# Shaping a nanobody to an AbiEii-family toxin

A surface that mixes greasy side chains, charged groups and exposed backbone poses a chemical problem: a binder has to cover the nonpolar parts without stranding polar groups that were content in water. Here that surface belonged to a nucleotidyl transferase AbiEii/AbiGii toxin family protein from Thermoleophilia, and the binder was a 124-residue nanobody. Every structure and outcome below came from prediction, and none from a measurement.

Target sequence: MASEPGFDPLAILRVLAHHTVPYVVVGGFAVAAHKVVRATRDLDLVTDRTWRAAQRLAAALIDLEAEPIGDEAVTWTPEVLARPINVRIATRYGEVHLLNATDGIPSYLAMDRVTVRVENVDVSVASLDAVRAMKRAAGRPKDLIDLAELEVIHGPAK

Starting nanobody: QVQLQESGGGLVQAGDSLRLSCAASGRTFRLTAMGWFRQAPGKEREFVAGITLSSGSTHYADFVKGRFTISRDNVKNTVYLQMNSLKPEDTAVYYCAASDGWVLGFKESVFDYWGQGTQVTVSS

Predicted structure:
């Protein structure tokens, strides 16, 4: 019986890129992409909810062997994925969180973003200003730590 | 829980080589990174070398590039630190560390699991 693989967010992002899924990374990975040295244990995404984008995401989730975490019955169809939903997802490369219905997190169309090269992968990531805004809105102790680290590296927010 | 066991430390002469080993056991399937830190007497623990387990990417502190090599056993949950051209200033307790969170950089705070350390002493 093979061991479950550890968290490999770059492998997840490569599958999304292969399927041309329009996404923006938020949360802890986005903080790390802005040069904060920290560990992160899941990949947080905001995705485009047009029908074509939802079709691409559905195909990517199937390739990732995705299963919803928790009690929700969620199917990987464009009909479901085009809706503003939040879902925690187990994949063959670790945990993904889809955050398309969270207060304080902009929709894909409203999300300011940059492309960041992480190792050998180009990743669409929420901009520094967007990350700061989302962390201020969430306001948990861990979010305040992230804000402080970002300030050390990039200077105060404007 | 993850347990880390270092081995391979000892007393050597300047210019010699040593190979340190770190075996991980327990719930190792979630480990994403392993690395080596060292602490000389009266100094803070400092990063030496690290490896990401998914990609095999390696990272080194400036003072050890070219002399030390981190590697892993593809079959076991074991990482190695090959230490060549040792100098008296390399004298320290060397600690293995591991993380189950994905890391983009290496510093002490990103590691959750630590070994007890192995002494390396380099005499002139």

Residues are numbered sequentially along each chain, without an antibody numbering scheme. All changes were in the nanobody's binding loops, CDR1 to CDR3. Each variant was made from, and compared with, the best design up to that point, called the parent sequence.

## 1. p.Gly105Leu

The CDR3 change p.Gly105Leu was predicted to be very helpful. Glycine had only grazed target Val37, whereas leucine packed against both Val37 and Lys35. Its side chain probably covered nonpolar surface that glycine left open, since even lysine has a hydrocarbon stem. Binder Ser54 also gained a hydrogen bond to target Asp8, while binder Trp102 and Val103 stopped packing on target Thr40 and Ala39, respectively. This variant became the parent sequence.

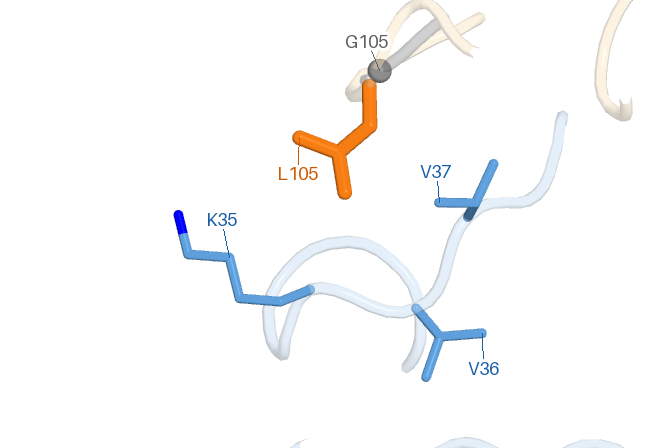
The p.Gly105Leu change beside target Lys35, Val36 and Val37, with the old residue gray, the new one orange and the target blue. Here and below, any dashes link polar atoms that lie close in one sampled model; the text goes by what most predictions agree on, which may be fewer bonds.

## 2. p.Ser54Asn, p.Ser57Gly, p.Trp102Tyr and p.Val110Asp

Together, p.Ser54Asn and p.Ser57Gly in CDR2 and p.Trp102Tyr and p.Val110Asp in CDR3 ranked far lower, with no reliable pose. In the parent, Ser54 had hydrogen-bonded to target Asp8, Ser57 had brushed target Glu119, Trp102 had occupied a hydrophobic patch, and Val110 had rested on target Val37 and Arg38. Bringing a hydroxyl or a carboxylate against nonpolar surface could have been costly, but no single change could be blamed.

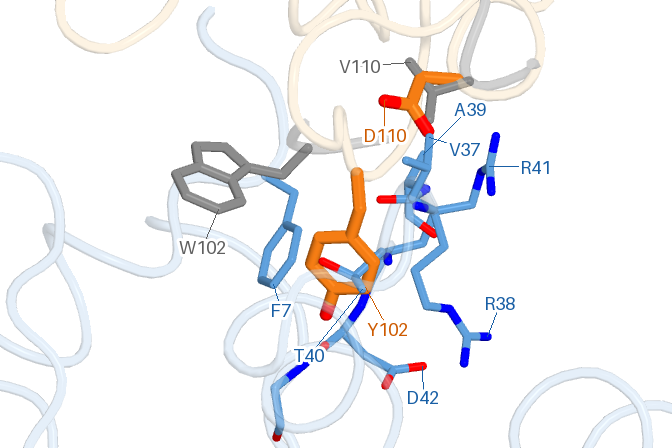
The p.Trp102Tyr and p.Val110Asp changes, laid onto the parent's pose near target Phe7 and Val37 through Leu43.

## 3. p.Thr32Ile

In CDR1, p.Thr32Ile was predicted to be harmless but no improvement. Threonine and isoleucine both packed on target Gly6 and Phe7. Both branch at the beta carbon, and that shared shape apparently mattered more than the hydroxyl. The parent sequence kept threonine.

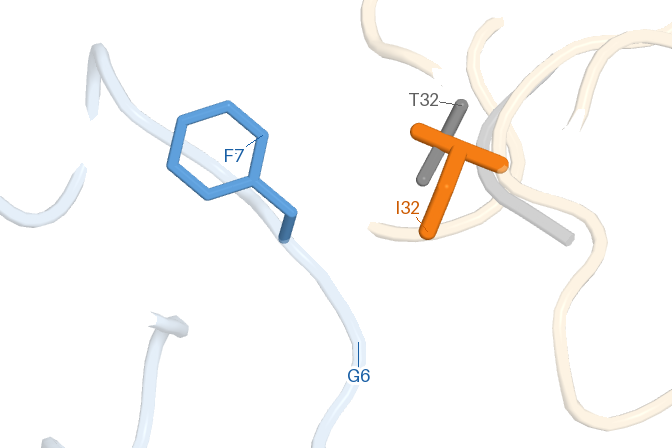
The p.Thr32Ile change next to target Gly6 and Phe7.

## 4. p.Ser55Ala

With p.Ser55Ala in CDR2, the nanobody was much less likely to bind, by the model. Ser55 had been in faint contact with target Glu119, and alanine made no consistent contact, although binder Trp102 regained packing on target Thr40. The hydroxyl may have supported the loop or its approach to the carboxylate, but the contacts did not explain so large a penalty.

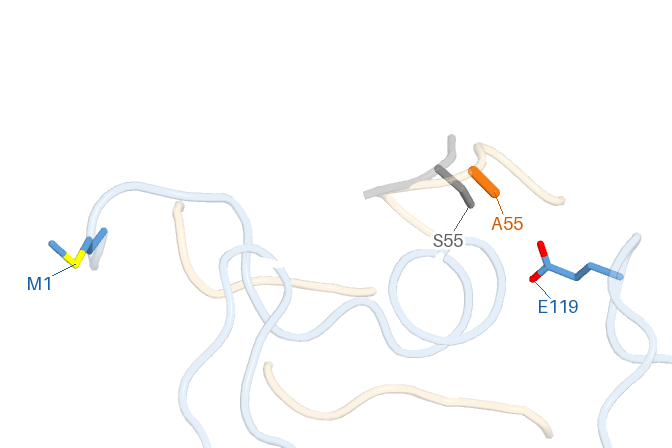
The p.Ser55Ala change with target Met1 and Glu119.

## 5. p.Trp102Leu

The CDR3 change p.Trp102Leu came out far behind in the prediction. Tryptophan had packed on target Phe7, Pro9, Leu10, Phe29 and Val118, while its backbone hydrogen-bonded to that of target Thr40. With leucine, the model found no dependable binding arrangement. Greasiness alone seemed insufficient, perhaps because this patch needed the broad face of a ring.

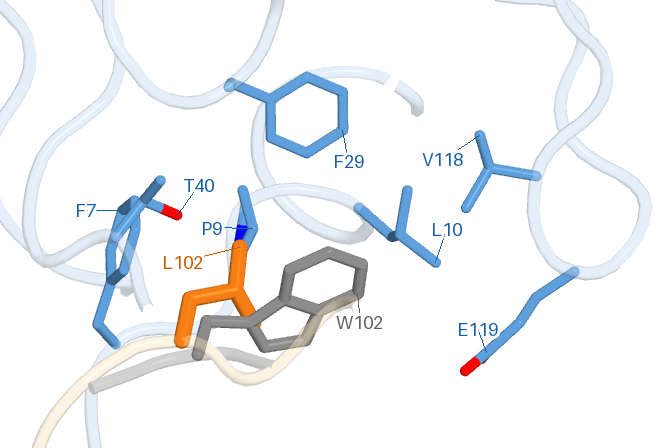
The p.Trp102Leu change, laid onto the parent's pose among target Phe7, Pro9, Leu10, Phe29, Thr40, Val118 and Glu119.

## 6. p.Trp102Phe

At the same position, p.Trp102Phe was computed to be favorable. Phenylalanine kept tryptophan's packing partners and the backbone hydrogen bond to target Thr40, and binder Leu104 gained packing on target Phe29 and Ala33. A smaller ring plausibly preserved the flat face while letting the neighboring leucine settle against the target's helix. This variant became the parent sequence.

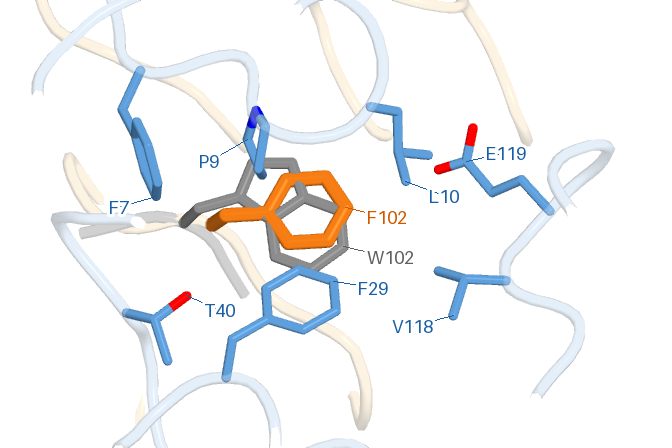
The p.Trp102Phe change among target Phe7, Pro9, Leu10, Phe29, Thr40, Val118 and Glu119.

## 7. p.Thr52Asn, p.Ser54Val, p.Leu105Phe and p.Ser109Arg

Combining p.Thr52Asn and p.Ser54Val in CDR2 with p.Leu105Phe and p.Ser109Arg in CDR3 was predicted to be very harmful. Asn52 retained a hydrogen bond to target Glu119, Val54 still packed on target Asp8, and Phe105 still covered target Lys35 and Val37. Arg109 went beyond serine's light touch, packing on target Val37, hydrogen-bonding to its backbone and forming a salt bridge with target Glu149.

Elsewhere, binder Ser57 gained a hydrogen bond to target Glu119, and binder Phe102 lost target Val118. These contacts left the drop unexplained, a reminder that added interactions need not make a better interface.

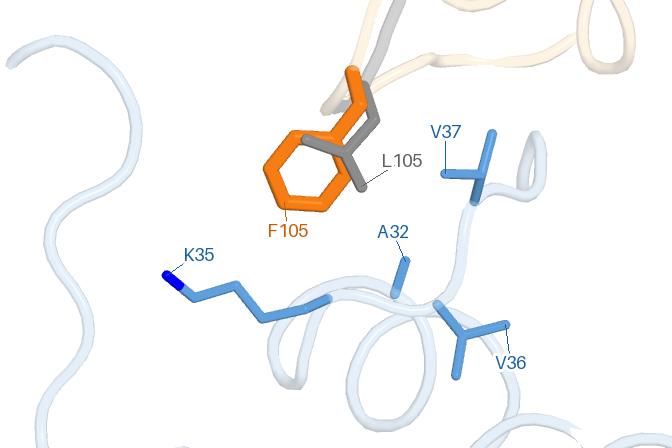
The p.Leu105Phe change near target Ala32, Lys35, Val36 and Val37.

## 8. p.Ser99Ala

The CDR3 change p.Ser99Ala ranked lower. Serine had grazed target Ala39 and Arg41, and alanine held no lasting contact. Again binder Ser57 gained a hydrogen bond to target Glu119 while binder Phe102 lost target Val118. The hydroxyl may have helped position the base of CDR3, though that was only an inference.

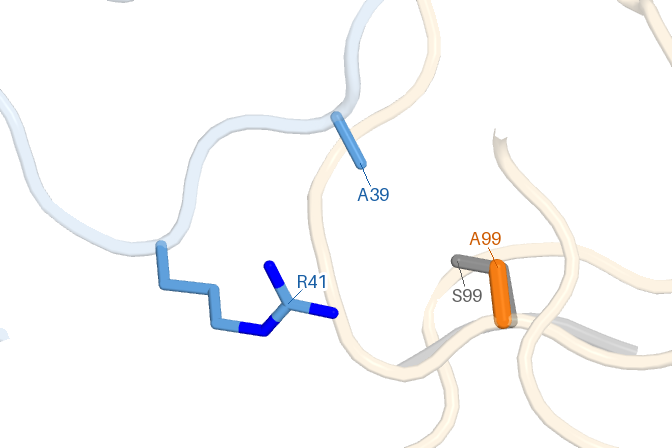
The p.Ser99Ala change near target Ala39 and Arg41.

## 9. p.Glu108Pro

In CDR3, p.Glu108Pro left the prediction essentially level. Neither residue engaged the target consistently, which probably explained why losing a charge and restricting the backbone were tolerated. Binder Thr52 gained packing on target Glu119, and binder Leu104 lost target Phe29. The change was not adopted at this step.

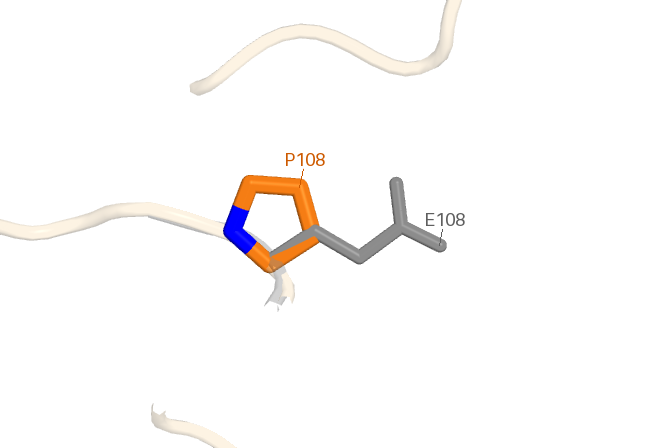
The p.Glu108Pro change, with no target residue close enough to draw.

## 10. p.Lys107Arg

The CDR3 variant p.Lys107Arg ranked about the same as the parent sequence. Both side chains packed on target Val37, presumably through their hydrocarbon stems, so the form of the charged tip seemed to matter little. Lysine stayed.

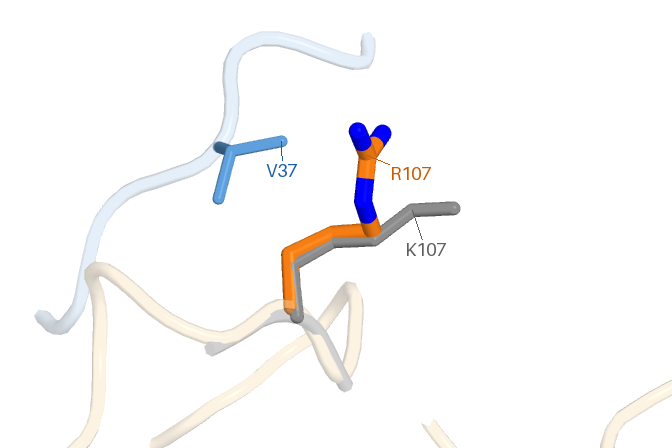
The p.Lys107Arg change beside target Val37.

## 11. p.Phe29Leu, p.Thr32Val, p.Val110Ile and p.Asp112Phe

A variant with p.Phe29Leu and p.Thr32Val in CDR1 and p.Val110Ile and p.Asp112Phe in CDR3 was computed to be strongly unfavorable, and it gave no trustworthy pose. In the parent, binder Phe29 had skimmed target Glu4, Pro5 and Gly6, Thr32 had packed on target Phe7, and Val110 had covered target Val37 and Arg38. Asp112 had formed a salt bridge with target Arg41, which phenylalanine could not reproduce. That loss was a plausible cause, but it was not tested alone.

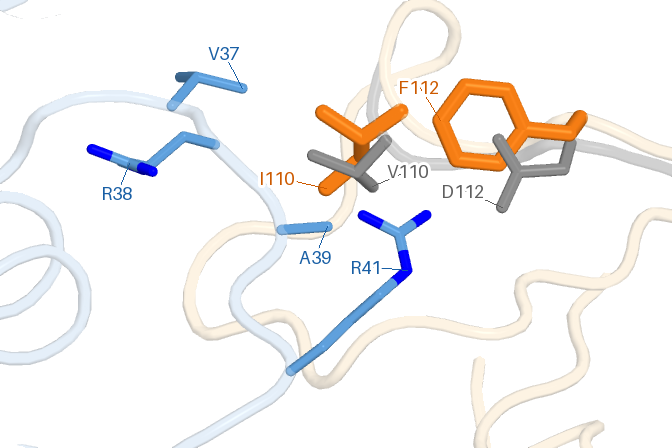
The p.Val110Ile and p.Asp112Phe changes near target Val37, Arg38, Ala39 and Arg41.

## 12. p.Phe102Thr

In CDR3, p.Phe102Thr ranked far lower. The parent's ring had lain against target Phe7, Pro9, Leu10, Phe29 and Val118, whereas the threonine variant could not be placed with confidence. Threonine was probably too small and polar for this patch. Its backbone could in principle still have bonded to target Thr40, which suggested that the side chain was needed to seat the loop.

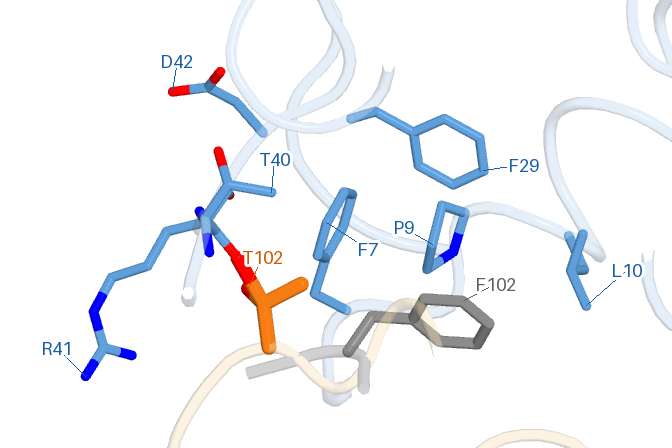
The p.Phe102Thr change with target Phe7, Pro9, Leu10, Phe29, Thr40, Arg41 and Asp42.

## 13. p.Ser54Gly

The CDR2 change p.Ser54Gly was predicted to be neutral. Serine had packed on target Asp8, while glycine only brushed Pro5 and Asp8, and binder Thr32 picked up target Gly6. The serine side chain seemed dispensable here, but with no gain the parent sequence stood.

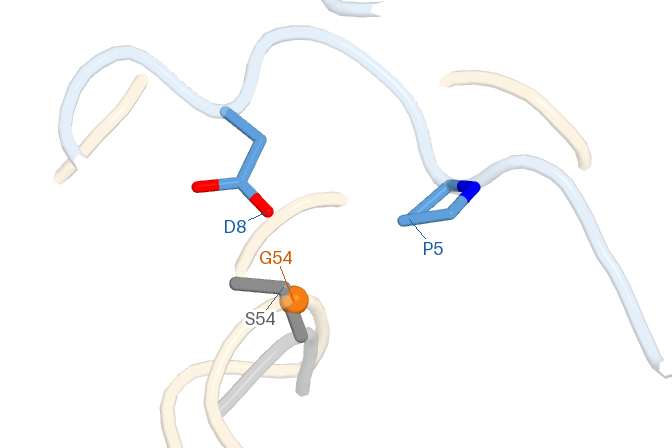
The p.Ser54Gly change near target Pro5 and Asp8.

## 14. p.Thr32Ile, p.Ala33Ser, p.Ser99Thr and p.Glu108Pro

Joining p.Thr32Ile and p.Ala33Ser in CDR1 to p.Ser99Thr and p.Glu108Pro in CDR3 gave a variant that came out ahead in the prediction. Ile32 packed on target Gly6 as well as threonine's partner, Phe7. Thr99 kept a hydroxyl and serine's light contact with target Ala39 and Arg41, while binder positions 33 and 108 still had no regular partner.

In CDR2, Ser54 gained a hydrogen bond to the backbone of target Phe7. Target Glu119 lost a hydrogen bond from binder Ser55 but gained one from Ser57, along with packing from His59. Binder Phe102 lost target Val118.

Ile32 and Pro108 had each been neutral alone, and Ser33 and Thr99 were never isolated, so the credit belonged to the set, perhaps through subtle loop positioning. All four changes entered the parent sequence.

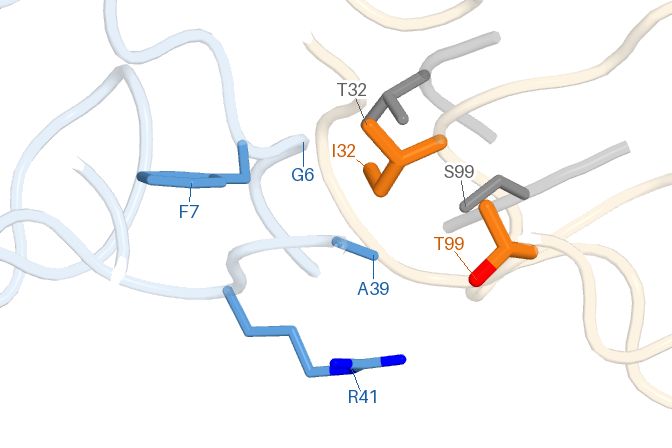
The p.Thr32Ile and p.Ser99Thr changes with target Gly6, Phe7, Ala39 and Arg41.

## 15. p.Thr99Val, p.Asp100Glu, p.Phe102Gln and p.Asp112Leu

The CDR3 changes p.Thr99Val, p.Asp100Glu, p.Phe102Gln and p.Asp112Leu together made binding far less likely, by the model, and no convincing pose emerged. The variant dropped the hydroxyl at 99 and put a polar amide where a ring had covered the hydrophobic patch. Of the aspartates that had paired with target Arg41, one was lengthened and the other lost its charge. Earlier results made losing the ring a strong suspect, though the effects could not be separated.

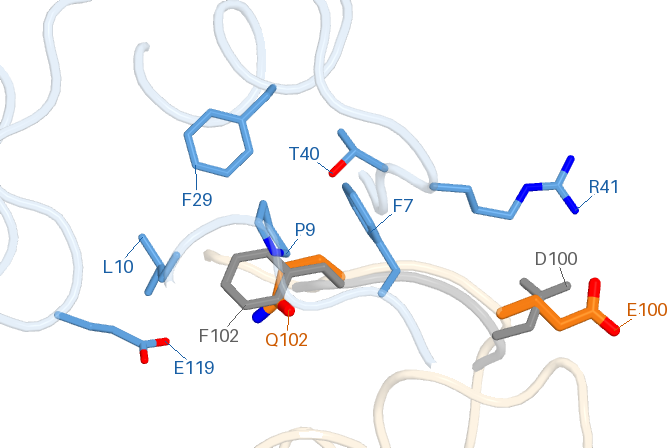
The p.Phe102Gln and p.Asp100Glu changes with target Phe7, Pro9, Leu10, Phe29, Thr40, Arg41 and Glu119.

## 16. p.Val103Ser

The prediction for p.Val103Ser in CDR3 was strongly unfavorable. Valine had made only slight contact with target Ala39, and serine formed a new hydrogen bond to the backbone of target Arg38. However, binder Leu104 lost target Phe29, Leu105 lost target Lys35, and Ser54 lost its bond to target Phe7. Valine may have braced the loop so that its neighbors could pack.

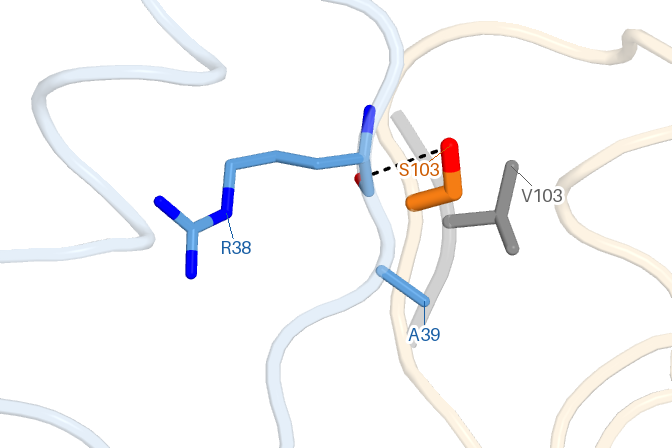
The p.Val103Ser change beside target Arg38 and Ala39.

## 17. p.Phe29Trp, p.Ser57Met, p.Leu105Ile and p.Asp112Tyr

Spanning all three loops, p.Phe29Trp, p.Ser57Met, p.Leu105Ile and p.Asp112Tyr together ranked far lower. Trp29 reached target Pro5 where phenylalanine had lacked a partner, and Ile105 kept target Lys35 and Val37. Met57 traded a hydrogen bond to target Glu119 for packing on target Leu10, and Tyr112 merely grazed target Arg41 in place of a salt bridge.

Binder Asp100 gained a backbone hydrogen bond with target Arg41, but Ser54, Leu104 and Val110 lost target Phe7, Ala33 and Ala39, respectively. The new packing apparently failed to repay these losses, though no change was isolated.

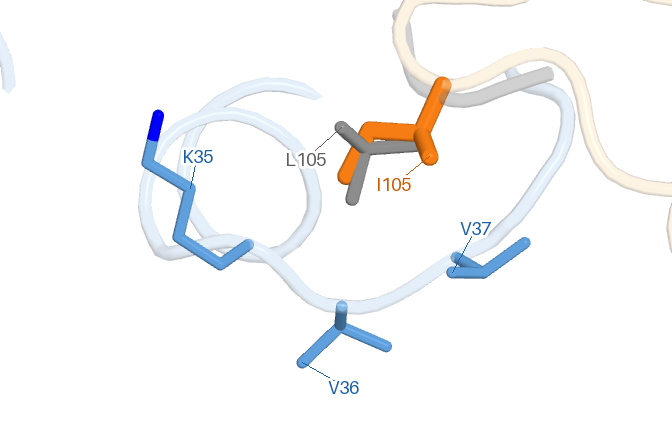
The p.Leu105Ile change beside target Lys35, Val36 and Val37.

## What this target wanted from a binder

The best design was variant 14, which ranked far higher than the start and had a confidently predicted interface. It carried p.Thr32Ile, p.Ala33Ser, p.Ser99Thr, p.Trp102Phe, p.Gly105Leu and p.Glu108Pro.

Final nanobody: QVQLQESGGGLVQAGDSLRLSCAASGRTFRLISMGWFRQAPGKEREFVAGITLSSGSTHYADFVKGRFTISRDNVKNTVYLQMNSLKPEDTAVYYCAATDGFVLLFKPSVFDYWGQGTQVTVSS

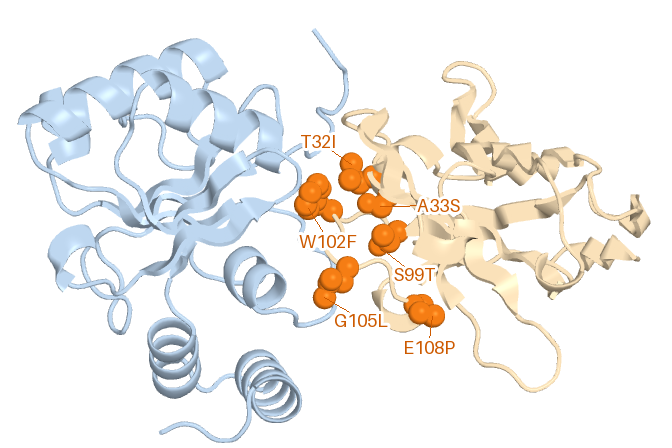
The final complex, with the target pale blue, the binder pale orange and side chains that differ from the start as orange spheres.

The predictions favored an interface carried by CDR3. Binder position 102 needed an aromatic ring, preferably phenylalanine, against target Phe7, Pro9, Leu10 and Phe29, with its backbone bonded to target Thr40. Valine was preferred at 103 and leucine at 105, over target Lys35 and Val37. Binder Leu104 covered target Phe29, Ala32 and Ala33, while Lys107 and Val110 added packing around target Val37.

Polar partners surrounded this core. Binder Asp100 and Asp112 paired with target Arg41, and Ser57 and His59 met target Glu119. Every variant that replaced Asp112 ranked far lower, although each carried other changes. Binder positions 32, 54, 107 and 108 tolerated the single changes tried.

The predictions argued against leucine or small polar residues at 102, serine at 103, and removing the hydroxyl at 55 or 99. They gave no reason to trade established packing or charge pairing for an extra contact elsewhere.